# Mutations at a Nanobody Interface with a Chitinophaga Secreted Protein

The target is a secreted protein (Por secretion system target) from Chitinophaga, possibly one domain of it.

Target, numbered sequentially: MDQWSFILVASQLAGIFSVGEKAYTIRQDGAYANRFEISVAGDKVRGPVILTVLNDQHIPVRIIPFEPSSFASAQKVQLTGLPSGKYIFNFSLTGKAGEKAFEIRQE

Starting nanobody, also numbered sequentially: QVQLQESGGGLVQAGGSLRLSCAASGSISSMARVGWYRQAPGKQRELVAHSILGSVTYYADSVKGRFTISRDNAKNTVYLQMNSLKPEDTAVYYCNAIRLLRGDEVEHYWGQGTQVTVSS

A model of the two together, with the target as the first chain:
């Protein structure tokens, strides 16, 4: 019960997603709308970690695989060369994936 | 250049099954992603299922538990097994494959589509 209450509260803040027993966040930069920071909670990330950026028709436009060990610190992502508009971030962690939409603006 | 050709579509009653095949003219084992999209009349194309880097599988909520994507690298073929079909699954189904380029960019290959019609 305690972990369920925490998960519900956490999932309402800053685009936090819960996948299995791991949690992650994707935070869009407040000043640069094409920059993002991805953090994964926990001691050790195992298995494939992949960010897929899809356009509003769910067609992938970027695929970014990560080394699992790199999440000892937050990973920074900058998406250049995409038209301004809405995109879907499909973040896969340990074979499970969540989706969150962001508005990207290029300057 | 890789070319994709879908087959296996047709008319089927609700509750039935179909297996779609997507034959590739080149190796699919080097593709970062393979996927199936569908487009019903008057609607935008939507993602049905994809497999990314061979280890990640995604399904649209409307097809979870009913559809299964797979690939056979030896046959250069991607499959979509569709079970418990519903009239709302009626659409043209497109195969898509993606090669990862440098700088996170991608190269898309699309098939011409195969019609699936589910009668109630």
């Amino acid at each position: 019960m305690d972990q369920w209450s925490f998960i519900l509260v956490a999932s309402q803040l800053a685009g936090i997603f819960s996948v299995g027993e791991k949690a992650y966040t994707i935070r869009q930069d407040g000043a640069y709308a094409n920059r993002f920071e991805i953090s994964v909670a926990g001691d050790k990330v195992r298995g494939p970690v992949i960010l897929t950026v899809l356009n509003d028709q769910h067609i992938p436009v970027r695929i970014i695989p990560f080394e699992p060990s790199s999440f000892a610190s937050a990973q920074k992502v900058q998406l250049t060369g995409l038209p301004s508009g809405k995109y879907i971030f499909n973040f896969s962690l340990t074979g499970k994936a969540g989706e969150k939409a962001f508005e990207i603006r290029q300057e | 250049q890789v070319q994709l050709q879908e087959s296996g579509g047709g008319l089927v009653q609700a509750g039935g099954s179909l297996r779609l095949s997507c034959a590739a003219s080149g190796s699919i084992s080097s593709m970062a992603r393979v996927g199936w999209y569908r487009q019903a009349p008057g609607k935008q194309r939507e993602l049905v299922a994809h497999s990314i880097l061979g280890s990640v599988t995604y399904y649209a909520d409307s097809v979870k538990g009913r559809f299964t994507i797979s690939r056979d690298n030896a046959k250069n073929t991607v499959y979509l097994q569709m079970n418990s079909l519903k009239p709302e699954d009626t659409a043209v189904y497109y195969c898509n494959a993606i090669r990862l380029l440098r700088g996170d960019e991608v190269e898309h290959y699309w098939g011409q589509g195969t019609q699936v019609t589910v009668s109630s």

Every structure and every binding effect described here is computed, not measured.

## CDR1 and CDR3 around Pro60 and Ile63

What impact does isoleucine in place of Arg33, in CDR1 of the binder, have on binding strength?

Result: Predicted binding strength increases, and this mutant becomes the parent sequence. Arg33 rests against the target's Pro60; Ile33 keeps that contact and adds the target's Ile63. The binder's His50 also gains contact with Pro60, while its Ile52 loses Thr52 of the target. A likely reason is that a nonpolar side chain suits these two nonpolar neighbours better than a charged one.

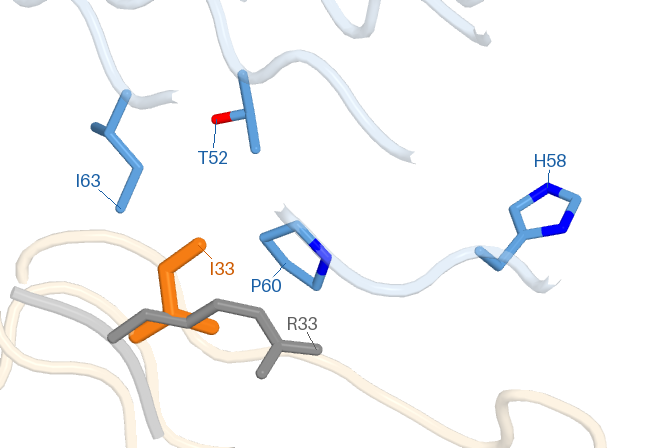
Isoleucine (orange) in place of Arg33 (gray), with target residues Thr52, His58, Pro60 and Ile63 in blue. In every panel, a dashed line is a polar contact in that particular model; the discussion ignores those that don't recur across predictions.

How does predicted affinity change with proline in place of Leu100, in CDR3?

Result: Predicted affinity holds steady, so the parent sequence stays. Leu100 lies against the target's Ile63 and Pro65, whereas Pro100 keeps only a slight touch on Ile63. The modelled binding position also shifts, and two CDR2 contacts disappear: Ile52 with the target's Ile50, and Val56 with its Ser92. These losses would suggest weaker binding, so the contacts do not explain the steady prediction.

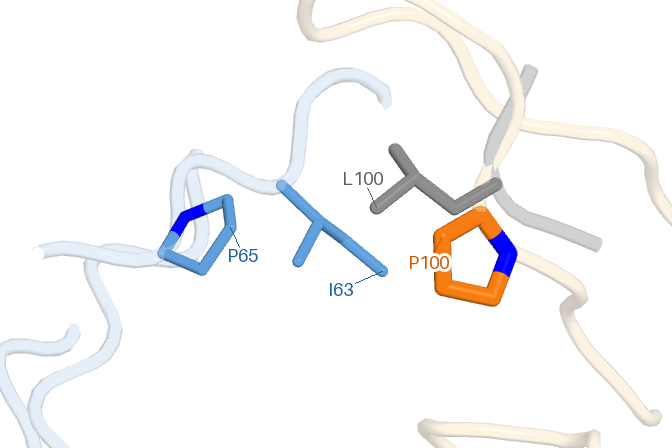
Proline in place of Leu100, shown with target residues Ile63 and Pro65.

Is the double mutant with valine in place of both Ile33 (CDR1) and Leu53 (CDR2) expected to be affinity-enhancing or affinity-reducing?

Result: It is expected to be neither, and the parent sequence is kept. Val33 has only light contact with the target's Pro60 and Ile63, and Val53 only light contact with its Ile50. Elsewhere, Ile52 trades Ile50 for Thr52, Val56 loses Ser92, and the binder's Ser55 gains a hydrogen bond to that same Ser92. Perhaps these gains offset the looser packing of two smaller side chains, but the pair cannot be separated.

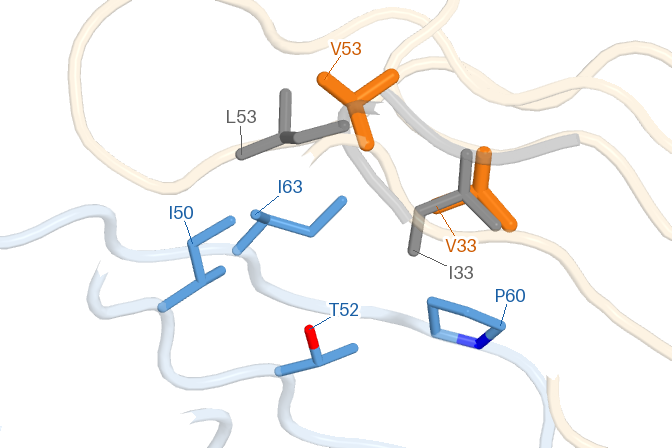
Valine in place of Ile33 and of Leu53, with target residues Ile50, Thr52, Pro60 and Ile63.

Is proline in place of Val106, in CDR3, favourable or unfavourable for binding?

Result: It is predicted to be unfavourable, and the mutation is not carried forward. Val106 nestles against the target's Val61, Arg62 and Ile63. With Pro106, the model cannot place the side chain reliably, so those contacts can no longer be counted on. Proline's rigid ring may restrict the loop where valine does not.

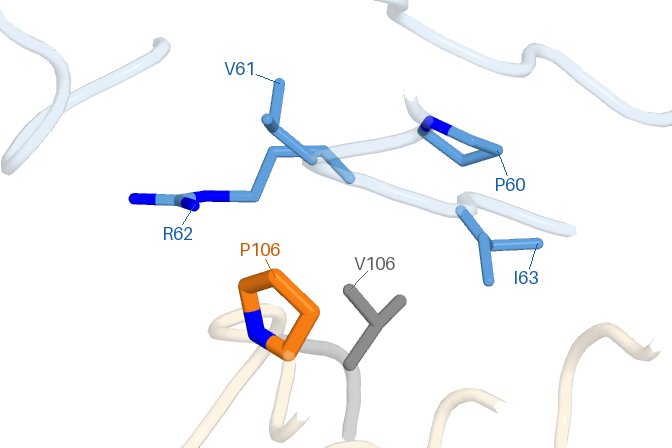
Proline in place of Val106, near target residues Pro60, Val61, Arg62 and Ile63.

What happens to binding strength with two CDR3 mutations together, leucine in place of Ile98 and methionine in place of His108?

Result: Predicted binding strength decreases by a large margin, and the parent sequence stands. Ile98 packs against the target's Pro60. His108 does too, and its side chain also hydrogen-bonds to that residue's backbone. Neither replacement is placed with confidence. Methionine cannot make a comparable hydrogen bond, which may contribute, but the mutant does not show how the blame divides.

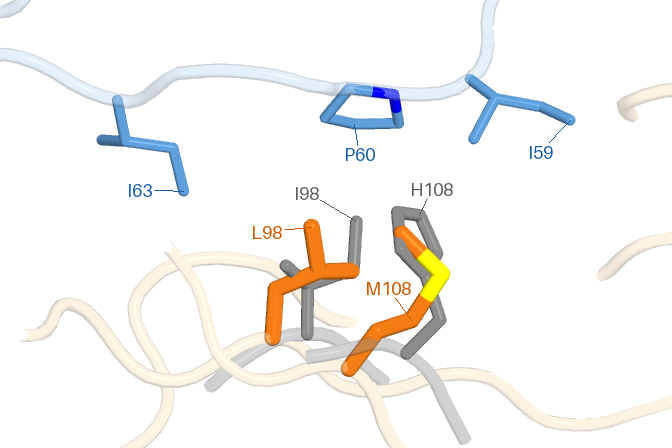
Methionine in place of His108 and leucine in place of Ile98, with target residues Ile59, Pro60 and Ile63.

How does methionine in place of Ile33, back in CDR1, alter predicted affinity?

Result: Predicted affinity is essentially unchanged, and the parent sequence remains. Ile33 contacts both Pro60 and Ile63 of the target; Met33 keeps Pro60 but not Ile63, and the binder's His50 loses its own contact with Pro60. Methionine is still nonpolar, which may be why the prediction tolerates it.

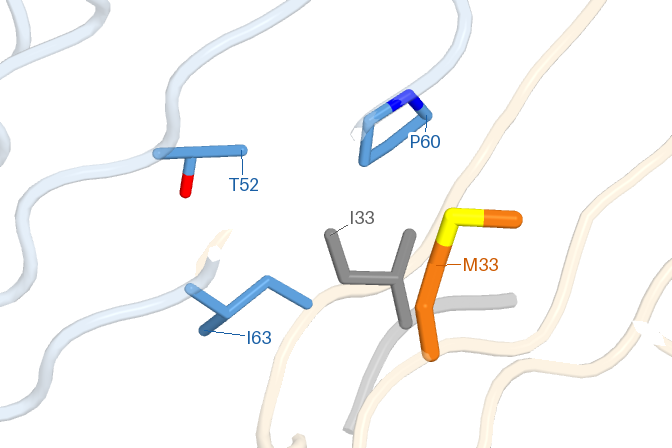
Methionine in place of Ile33, alongside target residues Thr52, Pro60 and Ile63.

Would proline in place of Tyr58 (CDR2), combined with tyrosine in place of Val106 (CDR3), be expected to enhance or reduce affinity?

Result: The pair is expected to be strongly reducing, and neither mutation is kept. In the parent sequence, Tyr58 leans on the target's Glu99, while Val106 covers Val61, Arg62 and Ile63. Neither new side chain has a dependable position in the model. Tyrosine is much bulkier than valine and may not fit the same space, though the proline could be equally responsible.

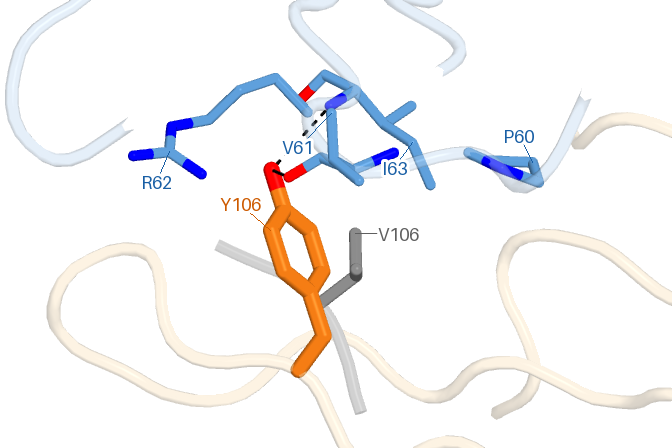
Tyrosine in place of Val106, with target residues Pro60, Val61, Arg62 and Ile63.

## CDR2 and the length of CDR3

Is isoleucine in place of Val56, in CDR2, favourable or unfavourable?

Result: Neither; it looks neutral in the prediction, and the parent sequence does not change. Val56 touches the target's Ser92 and Gly95, and Ile56 retains only Ser92. The two side chains are both nonpolar and differ little in size, which fits a small effect.

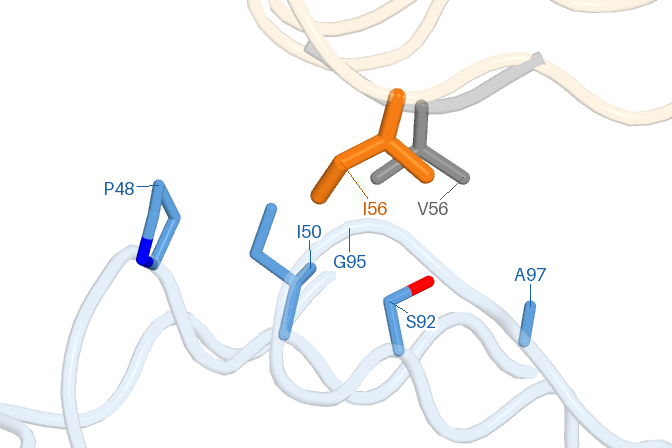
Isoleucine in place of Val56, with target residues Pro48, Ile50, Ser92, Gly95 and Ala97.

What does valine in place of Leu100, in CDR3, do to binding strength?

Result: Predicted binding strength decreases, so Leu100 stays in the parent sequence. Val100 still meets the target's Ile63 but, being shorter, no longer reaches Pro65. The binder's Ile52 also loses the target's Ile50. The lost packing may matter, yet the proline mutant at this position loses even more and holds steady, so contacts alone are an incomplete account.

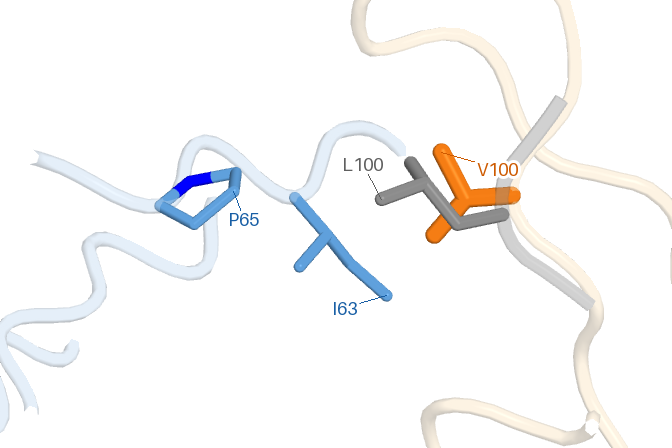
Valine in place of Leu100, beside target residues Ile63 and Pro65.

What change in predicted affinity follows from tyrosine in place of Leu53, in CDR2?

Result: Predicted affinity rises, and the parent sequence now carries Tyr53. Both side chains pack against the target's Ile50, and the binder's Val56 loses Ser92, so the listed contacts show no clear gain. Tyrosine's larger aromatic surface may cover Ile50 more fully, but that is a tentative reading.

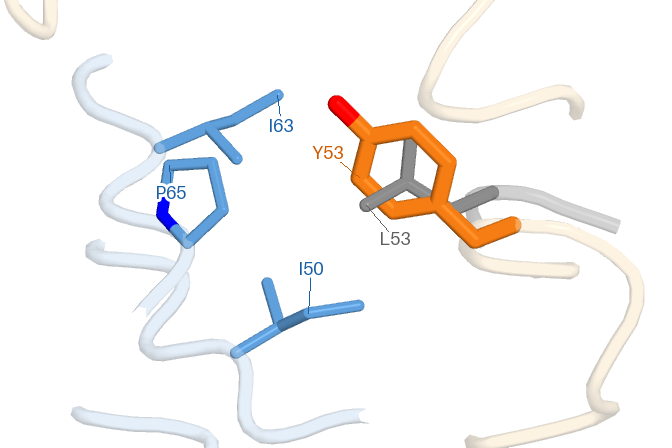
Tyrosine in place of Leu53, with target residues Ile50, Ile63 and Pro65.

Is asparagine in place of His108, in CDR3, expected to be affinity-enhancing or affinity-reducing?

Result: It is expected to be reducing, and His108 is retained. The histidine side chain hydrogen-bonds to the backbone of the target's Pro60 and packs against that residue. Asn108 merely grazes Ile59 and Pro60, with no hydrogen bond. Losing that polar link is a plausible cause.

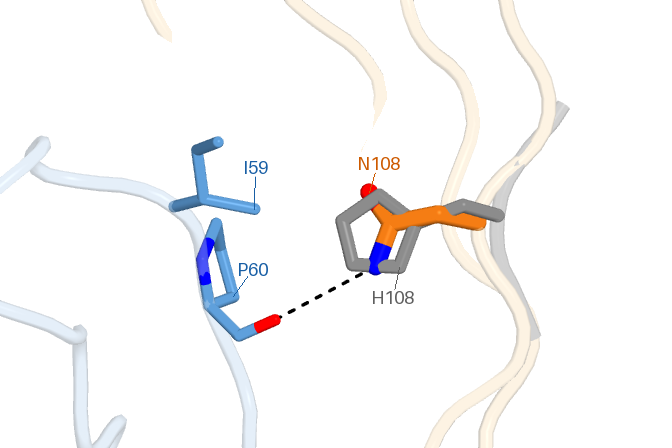
Asparagine in place of His108 in the parent with Tyr53, with target residues Ile59 and Pro60.

Is glycine in place of Asp104, also in CDR3, favourable or unfavourable for binding?

Result: Neither; the prediction is neutral, and the parent sequence keeps Asp104. The aspartate forms a salt bridge with the target's Arg62, packs on Arg62 and Ile64, and shares a backbone-to-backbone hydrogen bond with Ile63. Gly104 keeps only that last bond. Since it needs no side chain, it may account for much of what this position contributes.

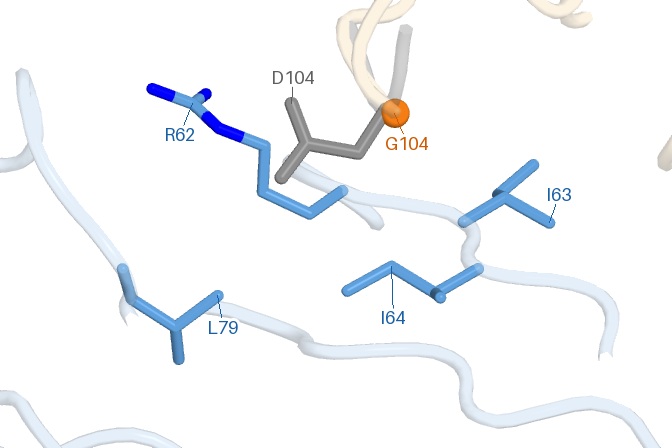
Glycine in place of Asp104, with target residues Arg62, Ile63, Ile64 and Leu79.

How is binding strength affected by leucine in place of Tyr53 (CDR2) together with arginine in place of Glu105 (CDR3)?

Result: Predicted binding strength is unaffected, and the parent sequence holds. Leu53 still packs on the target's Ile50. Glu105 has only faint contact with Val61 and Arg62, while Arg105 packs on Arg62 despite the like charge. That added packing may offset the repulsion, but with two mutations at once, neither effect can be isolated.

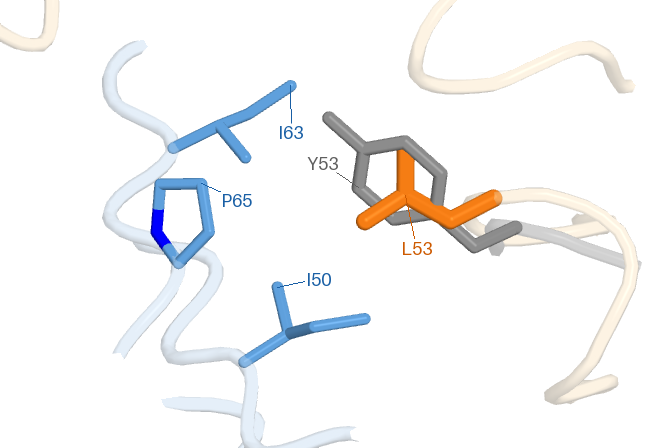
Leucine in place of Tyr53, with target residues Ile50, Ile63 and Pro65.

## Pro60 and the edge of CDR2

What is the predicted affinity change for valine in place of Ile98, in CDR3?

Result: Predicted affinity rises, and Val98 enters the parent sequence. Isoleucine and valine both pack on the target's Pro60, so the contacts do not reveal the source of the gain. Perhaps the slightly smaller nonpolar side chain fits more comfortably here.

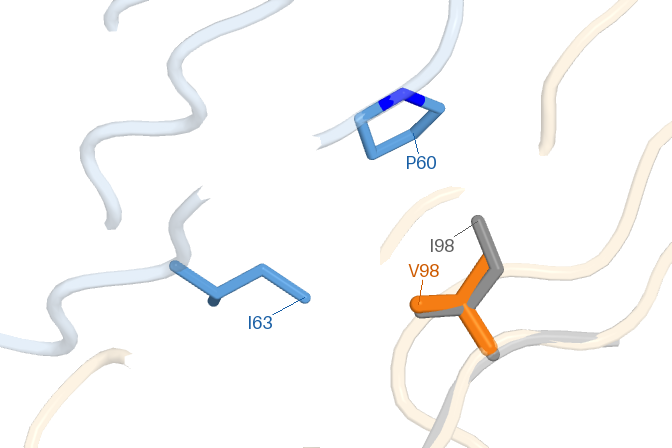
Valine in place of Ile98, with target residues Pro60 and Ile63.

Are isoleucine in place of Ser55 and serine in place of Tyr58, both in CDR2, expected to enhance or reduce affinity together?

Result: Together they are expected to be enhancing, and both join the parent sequence. The binder's Ser55 only skims the target's Gly95, whereas Ile55 packs on Pro48. The binder's Tyr58 gives up contacts with the target's His58 and Glu99, and Ser58 makes just a light touch on Asn90. Val56 gains Ala97, while the binder's His50 loses Pro60. New nonpolar packing at Pro48 may help, but the two mutations are not tested apart.

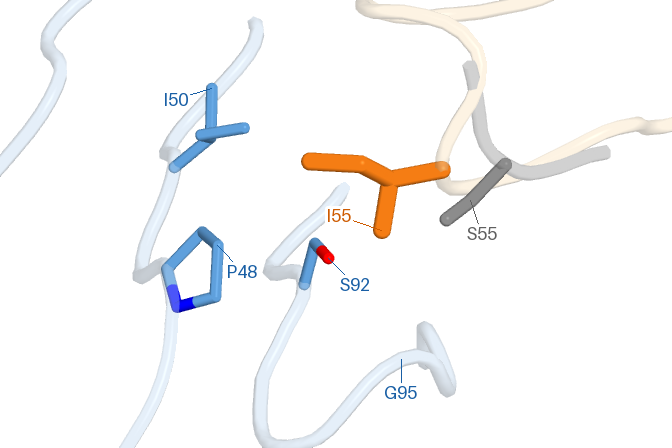
Isoleucine in place of Ser55, with target residues Pro48, Ile50, Ser92 and Gly95.

Is isoleucine in place of Leu100, in CDR3, favourable or unfavourable?

Result: It is predicted to be unfavourable, and Leu100 remains in the parent sequence. Both side chains contact the target's Ile63 and Pro65, and they match in size and polarity. The contacts offer no explanation; the different branching may matter.

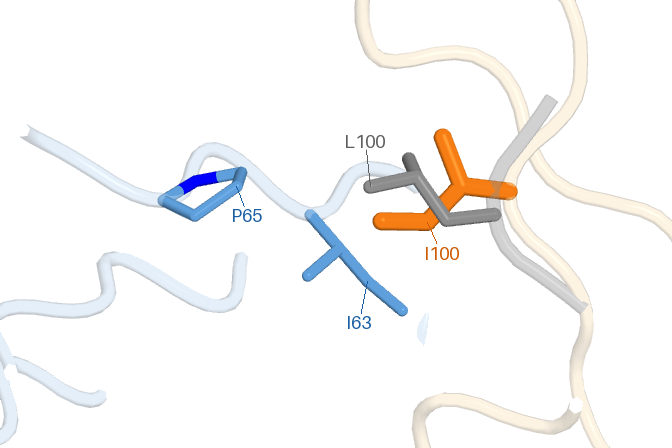
Isoleucine in place of Leu100, near target residues Ile63 and Pro65.

What impact does asparagine in place of His108 have on binding strength in the current parent sequence?

Result: Predicted binding strength is unaffected, and the parent sequence again keeps histidine. Here the Asn108 side chain retains the hydrogen bond to the backbone of the target's Pro60, losing only the packing on that residue. Keeping the bond may explain why asparagine fares better here than in the earlier background.

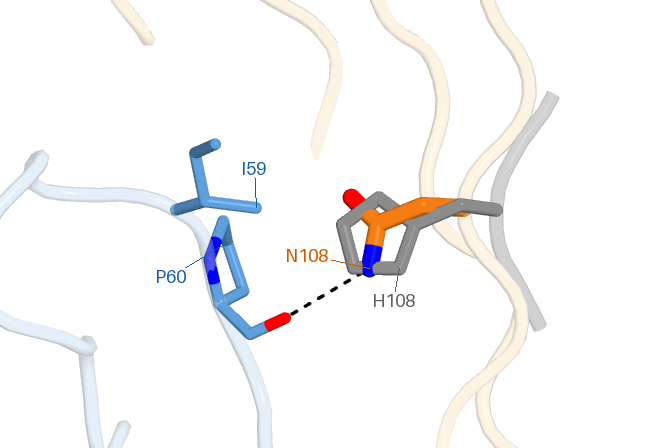
Asparagine in place of His108 in the parent with Val98, Ile55 and Ser58, with target residues Ile59 and Pro60.

## The final complex and what this target wants

The best design overall is the last parent sequence, which carries Ile33, Tyr53, Ile55, Ser58 and Val98. It is predicted to bind far better than the starting nanobody.

Final nanobody: QVQLQESGGGLVQAGGSLRLSCAASGSISSMAIVGWYRQAPGKQRELVAHSIYGIVTSYADSVKGRFTISRDNAKNTVYLQMNSLKPEDTAVYYCNAVRLLRGDEVEHYWGQGTQVTVSS

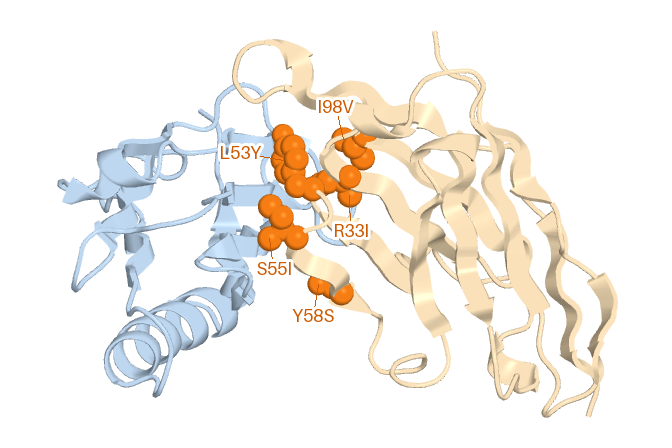
The whole final complex, with the target in pale blue, the binder in pale orange, and the side chains that differ from the start as orange spheres.

The predictions favor a largely nonpolar binder surface centred on the target's Pro60 to Pro65. At position 33, isoleucine is favoured over arginine, and methionine is tolerated. At position 98, valine is preferred to isoleucine. Position 100 is best left as leucine: valine and isoleucine are both predicted to weaken binding, and proline brings no gain. Position 106 suits valine; proline there is unfavourable, and tyrosine appears only in a poor double mutant.

Polar groups matter where they meet the target's backbone. Position 108 favors a side chain that can hydrogen-bond to Pro60, with histidine the safer choice and asparagine dependent on its background. At position 104, the backbone bond to Ile63 seems to matter more than the aspartate side chain, since glycine is tolerated.

In CDR2, tyrosine at 53 is favoured over leucine when tested alone, although reverting it alongside a change at 105 costs nothing in the prediction. Isoleucine at 55 with serine at 58 is favourable as a pair only. Position 56 accepts valine or isoleucine. Overall, the predictions advise against proline at 106 and against giving up the hydrogen bond at 108.